The starting design is a 78-residue minibinder that lays two helices against its target, a DNA-binding protein H-NS-like C-terminal domain-containing protein.

Target: MSQFDVKNLSADELKKLVNDAEQALRERSKQRVMELRREAEALANELNTSVADIFGLEKGSKQAGKKLPAKYMNPANPSQTWSGRGKRPNWLVDELNKGKKLEDFRI

Starting design: SDSDEARRAAKRRLRELKDVKARQYREVADIIDRIEAKKDPTDKDRIKLRFYESQLEDLREAIDQLDDLLDELDKAEQ

Co-folded model of the target and the binder:
């Protein structure tokens, strides 16, 4: 933030500042999710097991995230993801029924 | 003015983003606490702990960045 002088920003510049900050945060989170997936896969290989076994998952993420980038991830279980398109996966419906909000899973 | 309204909107959005990250942070921290409380942790538990600790660090950094930006917007008001 010290790179910017925010005192004299116009309304358009303020909107751009926020959009750029949000984009930067999402890109970092995306990179973090990719690192976590890579580490989980490598570990599963070392243990002769699967990511689902390590994190106690079913394979029921279904069609979500199958060939689309994930937009949502369960912080408690990094292999539970959803692209945001199509039917909500069962893991997400279950979490929403517990009272969590969709935004709590946004990457 | 338009500039004042834009500043309020910017701060509101940044606070919304921070609130999401803070909720994620608390959930991950709770998971770490549960793993660390286990009497007889497995190799899988130790590996999960590394994941969650790395995730917690990333969430803390995101929150700090958002706080820094909010602080700069606060200082620039008036």
């Amino acid at each position: 933030m010290s790179q910017f002088d925010v005192k004299n920003l116009s309304a358009d510049e303020l909107k751009k500042l926020v959009n750029d900050a949000e984009q930067a945060l999402r890109e970092r989170s995306k990179q973090r999710v990719m690192e976590l997936r890579r580490e989980a896969e490598a570990l599963a290989n070392e243990l002769n097991t699967s990511v689902a076994d390590i994190f106690g998952l079913e394979k029921g993420s279904k069609q979500a995230g199958k060939k689309l980038p994930a937009k949502y991830m369960n912080p408690a279980n990094p292999s539970q993801t959803w692209s945001g398109r199509g039917k909500r996966p069962n893991w997400l419906v279950d979490e929403l029924n517990k009272g969590k909000k969709l935004e709590d899973f946004r990457i | 003015s338009d500039s004042d309204e834009a500043r309020r909107a910017a701060k509101r959005r940044l606070r919304e983003l921070k609130d999401v990250k803070a909720r994620q942070y608390r959930e991950v921290a709770d998971i770490i606490d549960r793993i660390e409380a286990k009497k007889d942790p497995t190799d899988k538990d130790r590996i999960k702990l590394r994941f969650y600790e790395s995730q917690l660090e990333d969430l803390r950094e995101a929150i700090d960045q958002l706080d820094d930006l909010l602080d700069e917007l606060d200082k620039a008001e008036q």

The binder's first helix runs past target L14, V18 and E22, then forms salt bridges with target K100, E103 and D104. The second sets I47, F51 and Y52 against a largely nonpolar patch including target L36, L43, F55 and P78, and continues past target R28 and L25 to V6. All structures here, and all judgments of whether a change strengthens, weakens or maintains binding, come from computation rather than measurement. Each mutant alters the incumbent, the best binder so far, and is compared with it.

## Mutant 1

The changes are R to A at position 13, S to N at 54 and A to Q at 76. R13 touches target V18 and pairs with E22, S54 hydrogen-bonds to target R32, and binder A76 rests on target V6 and K7. Predicted affinity decreases sharply. No reliable bound structure emerges, so the loss cannot be traced to particular contacts.

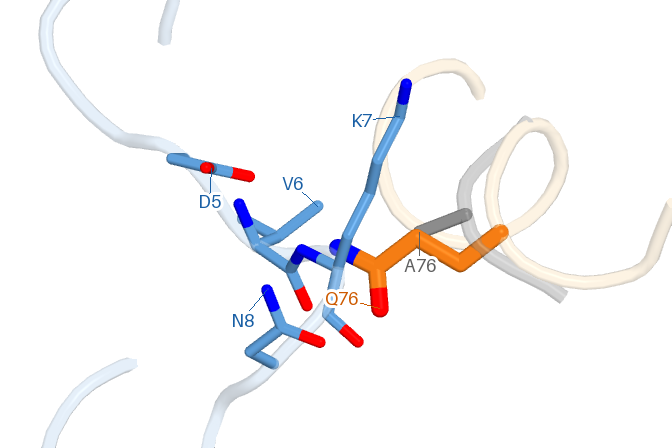
A to Q at 76, overlaid on the incumbent's pose near target V6 and K7, with the old side chain gray, the new orange and the target blue. Here and below, any dashes link polar atoms that lie close in one sampled model; the text goes by what most predictions agree on, which may be fewer bonds.

## Mutant 2

A to F at position 6 accompanies F to A at 51. A6 meets target A11 and L14, while F51 lies against target L36, F55 and P78. The calculation strongly disfavors the pair and cannot place the binder with confidence. Crowding at 6 and a cavity at 51 are both plausible causes.

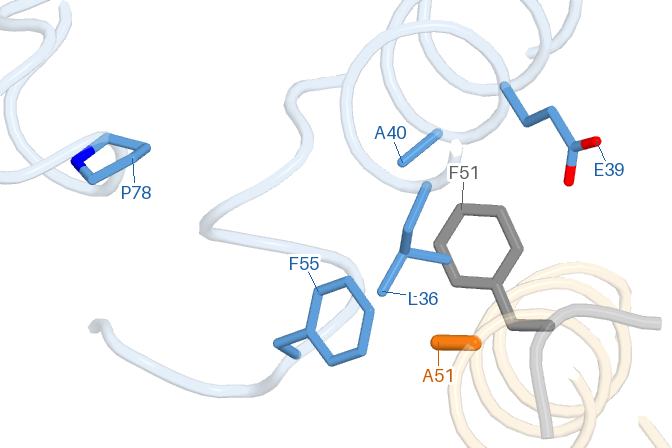
F to A at 51, with target L36, F55 and P78.

## Mutant 3

L to K at position 17 replaces a contact with target E22, and R to K at 23 alters the partner of target E103 and D104. Predicted affinity decreases. K17 pairs with target E103, but K23 only grazes D104. Lysine may span two carboxylates less well than arginine's broad guanidinium group.

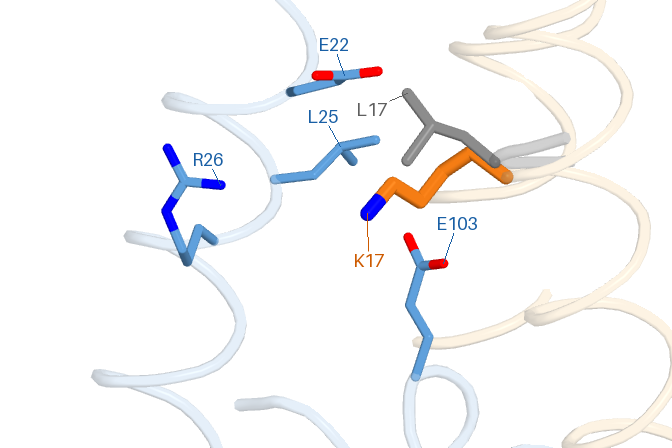
L to K at 17, with target E22 and E103.

## Mutant 4

This mutant combines I to L at position 47, K to L at 48 and Y to F at 52. I47 touches target L43, K48 meets target I54 and F55, and Y52 contacts target F55 and hydrogen-bonds to the backbone of target A76. It is heavily disfavored, with no dependable pose. Altered packing or the missing hydroxyl could be responsible.

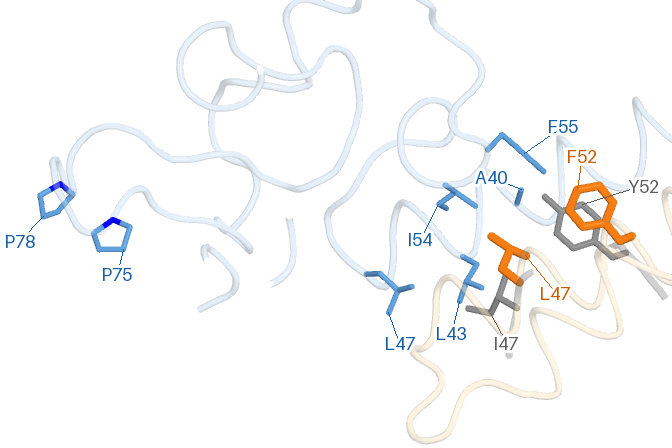
I to L at 47 and Y to F at 52, with target L43, I54 and F55.

## Mutant 5

Next come Q to K at position 24 and L to G at 69. Q24 hydrogen-bonds to the target backbone at D104 and R106, and L69 covers target L17. Predicted affinity falls. K24 keeps only the R106 hydrogen bond, and G69 has no lasting contact. Glycine may also loosen the helix.

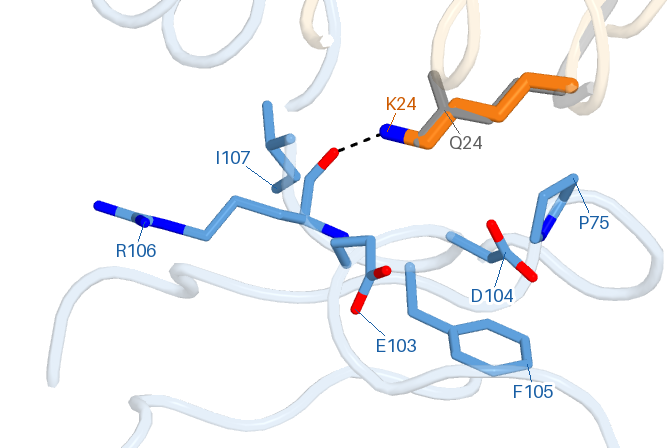
Q to K at 24, with target D104 and R106.

## Mutant 6

R to K at position 7 is paired with I to K at 47. R7 hydrogen-bonds to the backbone of target V6 and K7, and I47 touches target L43. The decrease in predicted affinity is large, and the pose is uncertain. A charge facing nonpolar surface is a likely cost, though either change could contribute.

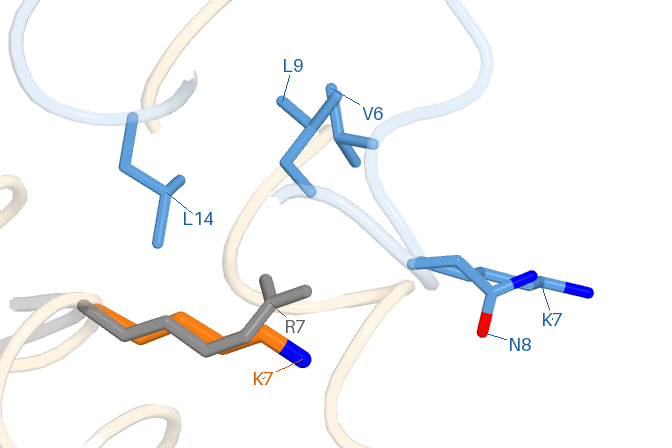
R to K at 7, overlaid on the incumbent's pose near target V6 and K7.

## Mutant 7

The changes are D to Q at position 58 and D to I at 74. D58 lies against target R28 and R32, pairing with R28, whereas D74 has no persistent contact. Predicted affinity increases, and both changes enter the incumbent. Q58 stays against target R32 and hydrogen-bonds to S29, perhaps thanks to its longer reach. I74 remains off the interface but might help by favoring a helix more than aspartate does.

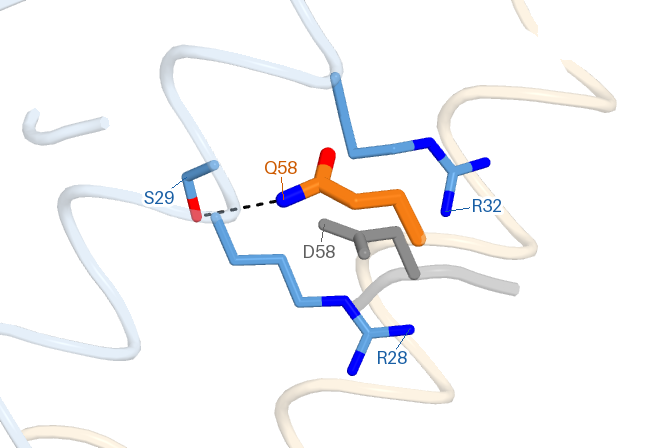
D to Q at 58, with target R28, S29 and R32.

## Mutant 8

Here K to R at position 48 joins L to Y at 66 and A to R at 76. K48 contacts target I54 and F55, L66 brushes target L25, and binder A76 meets target V6 and K7. The calculation disfavors the set. All three keep their neighbors, and Y66 engages L25 more fully. A hydrogen bond from 48 to the I54 backbone disappears, but the contacts otherwise explain little.

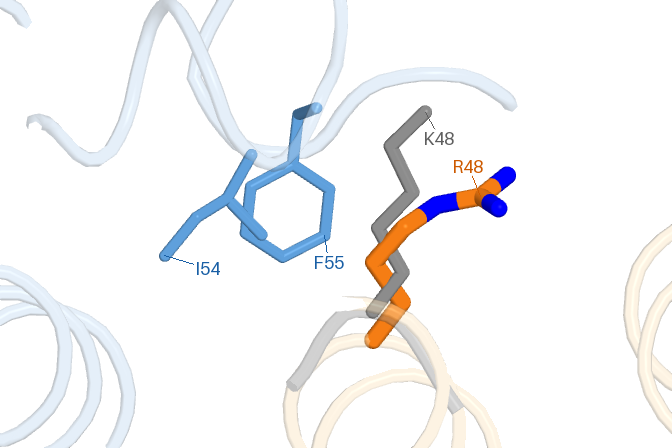
K to R at 48, with target I54 and F55.

## Mutant 9

The sole change is K to Y at position 21. K21 touches target L25, sits near the like-charged R26 and hydrogen-bonds to the backbone of I107. Predicted affinity decreases. Y21 keeps L25 and bonds to target S29 instead, while binder V20 loses target E103 and binder R23 loses D104. Loosening this region may outweigh the relief of charge repulsion.

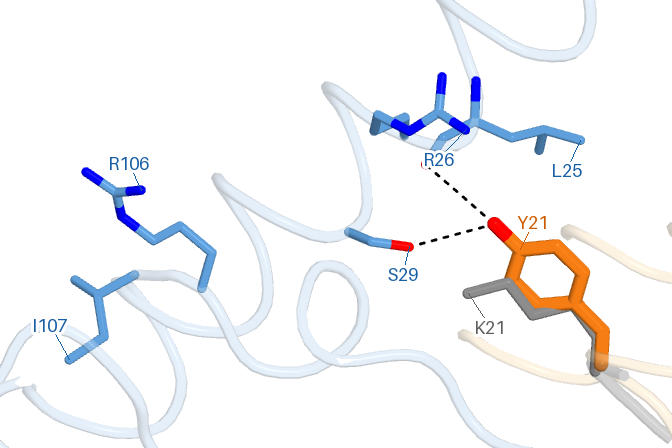
K to Y at 21, with target L25, R26, S29 and I107.

## Mutant 10

S to H at position 3 comes with L to R at 14. S3 skims target L9 and L14, and binder L14 rests on target V18. The pair is strongly disfavored. H3 gains packing with target L14 and a backbone hydrogen bond to L9, but R14 finds no stable partner. Losing the hydrophobic contact with V18 probably costs more than histidine returns.

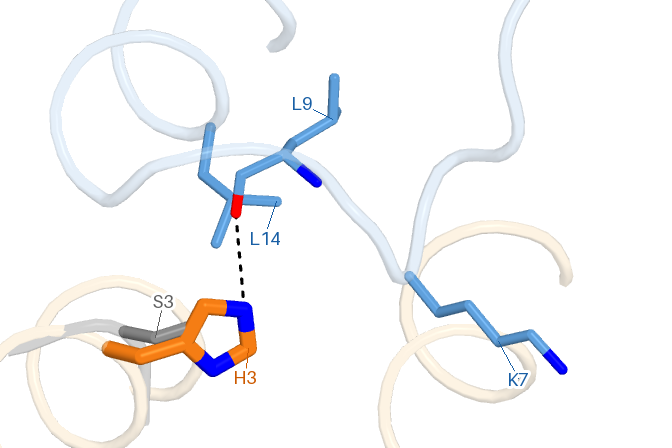
S to H at 3, with target L9 and L14.

## Mutant 11

The changes are S to G at position 54, Q to L at 55 and E to A at 72. S54 now touches target L36, Q55 grazes target L36, M73 and P75, and E72 grazes target Q3 and V6. The calculation favors this mutant, which becomes the incumbent. L55 settles against target M73, binder I47 reaches target A40 and binder F51 reaches R37, while G54 and A72 make only faint contact. A closer nonpolar fit is plausible, though no change is tested alone.

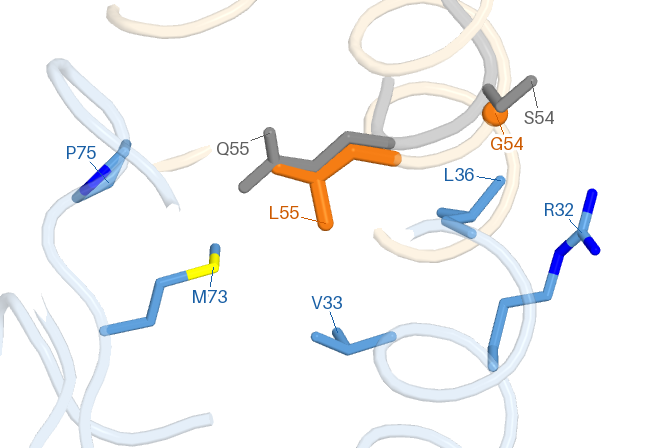
Q to L at 55 and S to G at 54, with target L36, M73 and P75.

## Mutant 12

F to Y at position 51 is combined with A to R at 72. F51 contacts target L36, R37, F55 and P78, and A72 brushes target V6. Predicted affinity holds about steady, so the incumbent stays. Y51 keeps all those neighbors except R37, and R72 remains peripheral. The retained ring seems to preserve the fit.

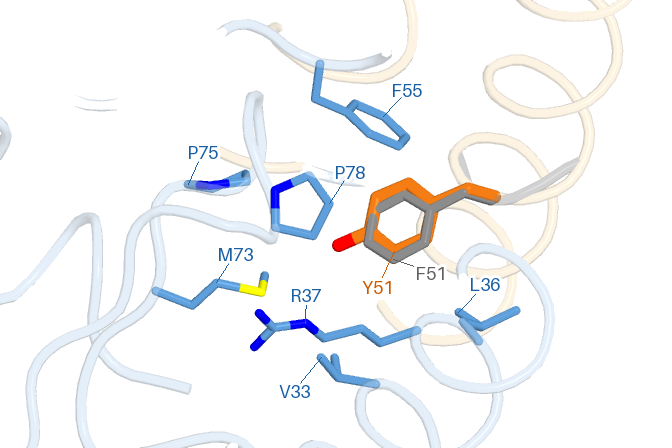
F to Y at 51, with target L36, F55 and P78.

## Mutant 13

E to A at position 27 accompanies D to E at 43. E27 touches target P75 and pairs with K100, while D43 meets target L47. The calculation shows no clear preference, and neither change is kept. A27 loses both contacts and E43 still meets L47, suggesting that the K100 salt bridge contributes little.

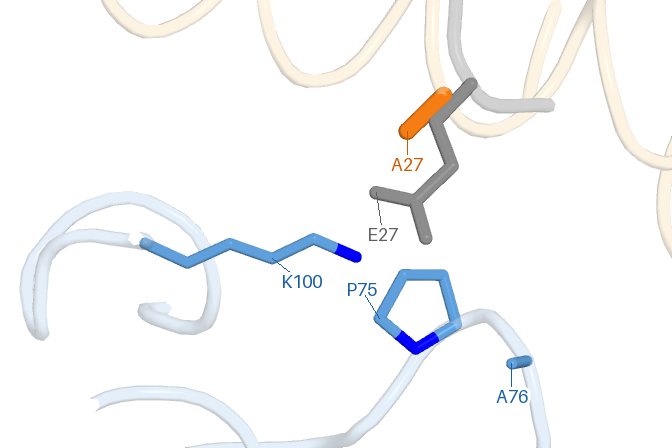
E to A at 27, with target P75 and K100.

## Mutant 14

K to R at position 48 and F to Y at 51 now appear together. K48 lies along target I54 and F55, and F51 sits among target L36, R37, F55 and P78. Predicted affinity is essentially unchanged, and the incumbent stands. Both replacements retain most or all of that packing, which hints that the loss in mutant 8 owes more to position 66 or 76.

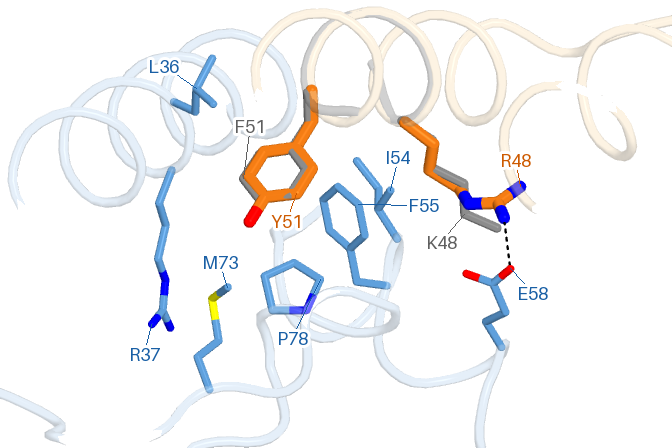
F to Y at 51 and K to R at 48, with target L36, I54 and F55.

## Mutant 15

The changes are R to Q at position 13 and F to I at 51. R13 touches target V18 and pairs with E22, and F51 spans target L36, R37, F55 and P78. Predicted affinity drops steeply. Q13 keeps V18 without the salt bridge, while I51 gains target A40 but loses R37 and P78. The missing charge, the missing ring or both may account for this.

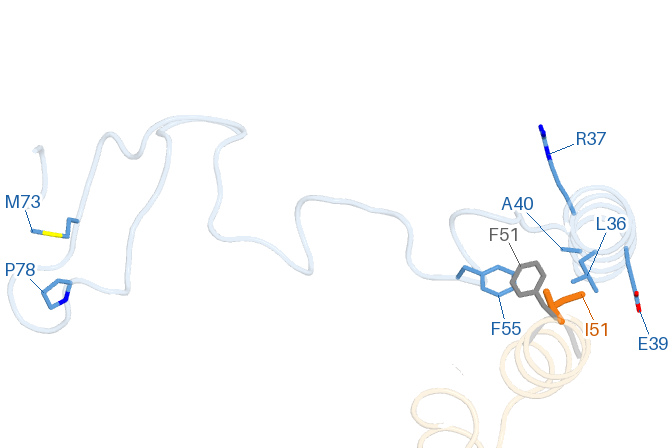
F to I at 51, with target L36, A40, F55 and P78.

## Mutant 16

L to V at position 66 and L to Y at 69 alter residues touching target L25 and L17, respectively. The calculation rates the pair about level with the incumbent, which remains. V66 draws back from L25, while Y69 keeps L17 and adds target A21. The loss and gain may cancel.

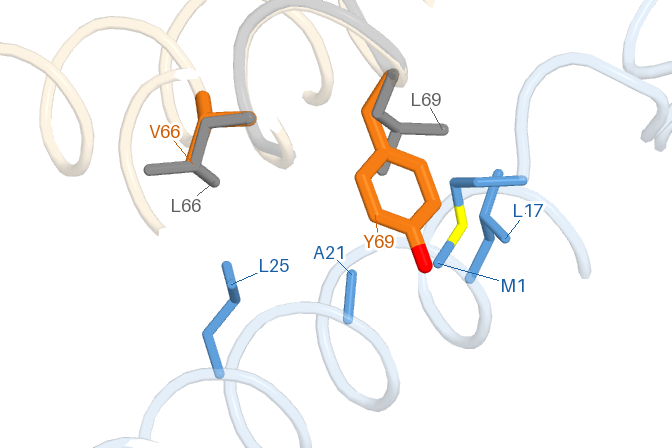
L to Y at 69 and L to V at 66, with target L17, A21 and L25.

## Mutant 17

D to V at position 68 replaces a residue with no consistent target contact. Predicted affinity hardly moves, and the change is not retained. V68 does reach target F4, but a contact so near the chain's end may be too mobile to add much.

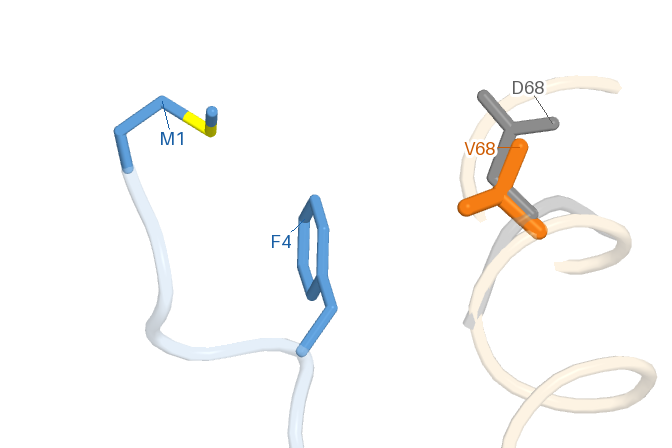
D to V at 68, with target M1 and F4.

## Mutant 18

I to K at position 31 changes a residue resting on target A76. Predicted affinity increases, making this the new incumbent. K31 touches the same alanine, and a few contacts elsewhere are lost, so the contacts do not explain the gain. Lysine may simply suit a partly exposed helical site better.

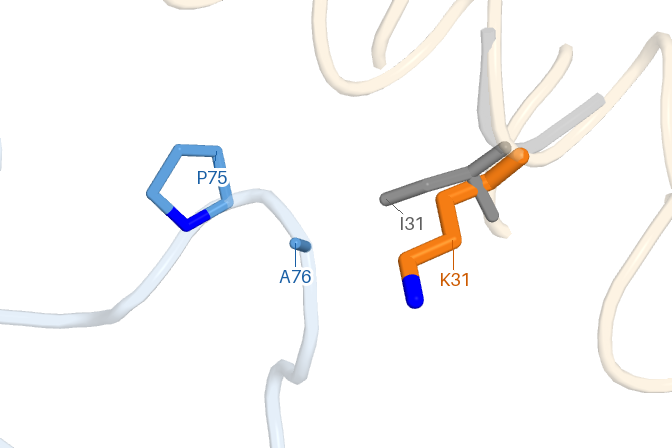
I to K at 31, with target P75 and A76.

## Mutant 19

D to G at position 43 comes with Q to T at 65. D43 meets target L47, and Q65 touches target L25 and hydrogen-bonds to R28. The calculation is roughly indifferent, leaving the incumbent in place. G43 scarcely reaches L47 and T65 keeps only L25, but a new salt bridge from binder E61 to target R28 may compensate.

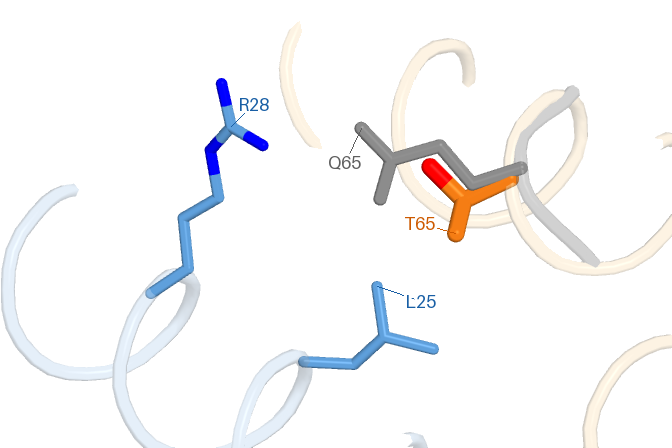
Q to T at 65, with target L25 and R28.

## What the target wants

The best design is mutant 18, which carries K31, G54, L55, Q58, A72 and I74. Its predicted affinity is far above that of the start, and its interface is modelled with confidence.

Final design: SDSDEARRAAKRRLRELKDVKARQYREVADKIDRIEAKKDPTDKDRIKLRFYEGLLEQLREAIDQLDDLLDALIKAEQ

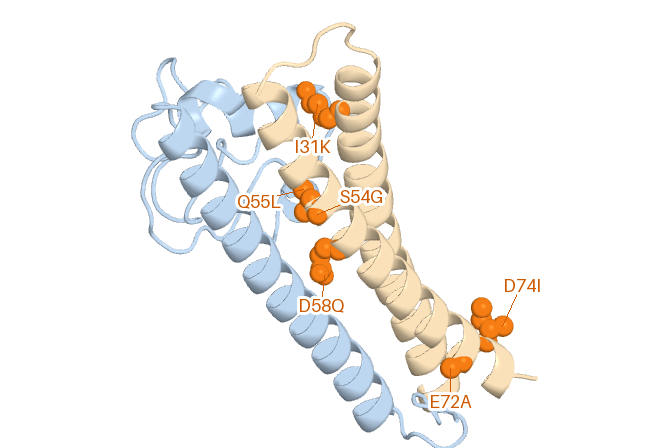
The final complex, with the target pale blue, the binder pale orange and side chains that differ from the start as orange spheres.

The predictions favor a nonpolar center on the second helix, with binder I47, an aromatic ring at 51, Y52 and L55 covering target L36, L43, F55 and the loop from P75 to P78. Either F or Y serves at binder position 51, and K or R at 48. On the first helix, they favor keeping R13 by target E22, L14 on target V18, and K21, R23 and Q24 toward the target's C-terminal end. Lysine is preferred to tyrosine at 21 and to isoleucine at 31, each tested alone. The other preferences, including glutamine at 58, are inferred from combined changes.

The calculation argues against removing the ring at 51, placing charges at 14 or 47, or stripping the side chain from 69, and mutants that enlarge the binder's alanines at 6 or 76 also fare poorly. Binder positions 27, 43, 65 and 68 appear more tolerant. An added contact does not by itself raise predicted affinity, particularly when established packing is lost along with it.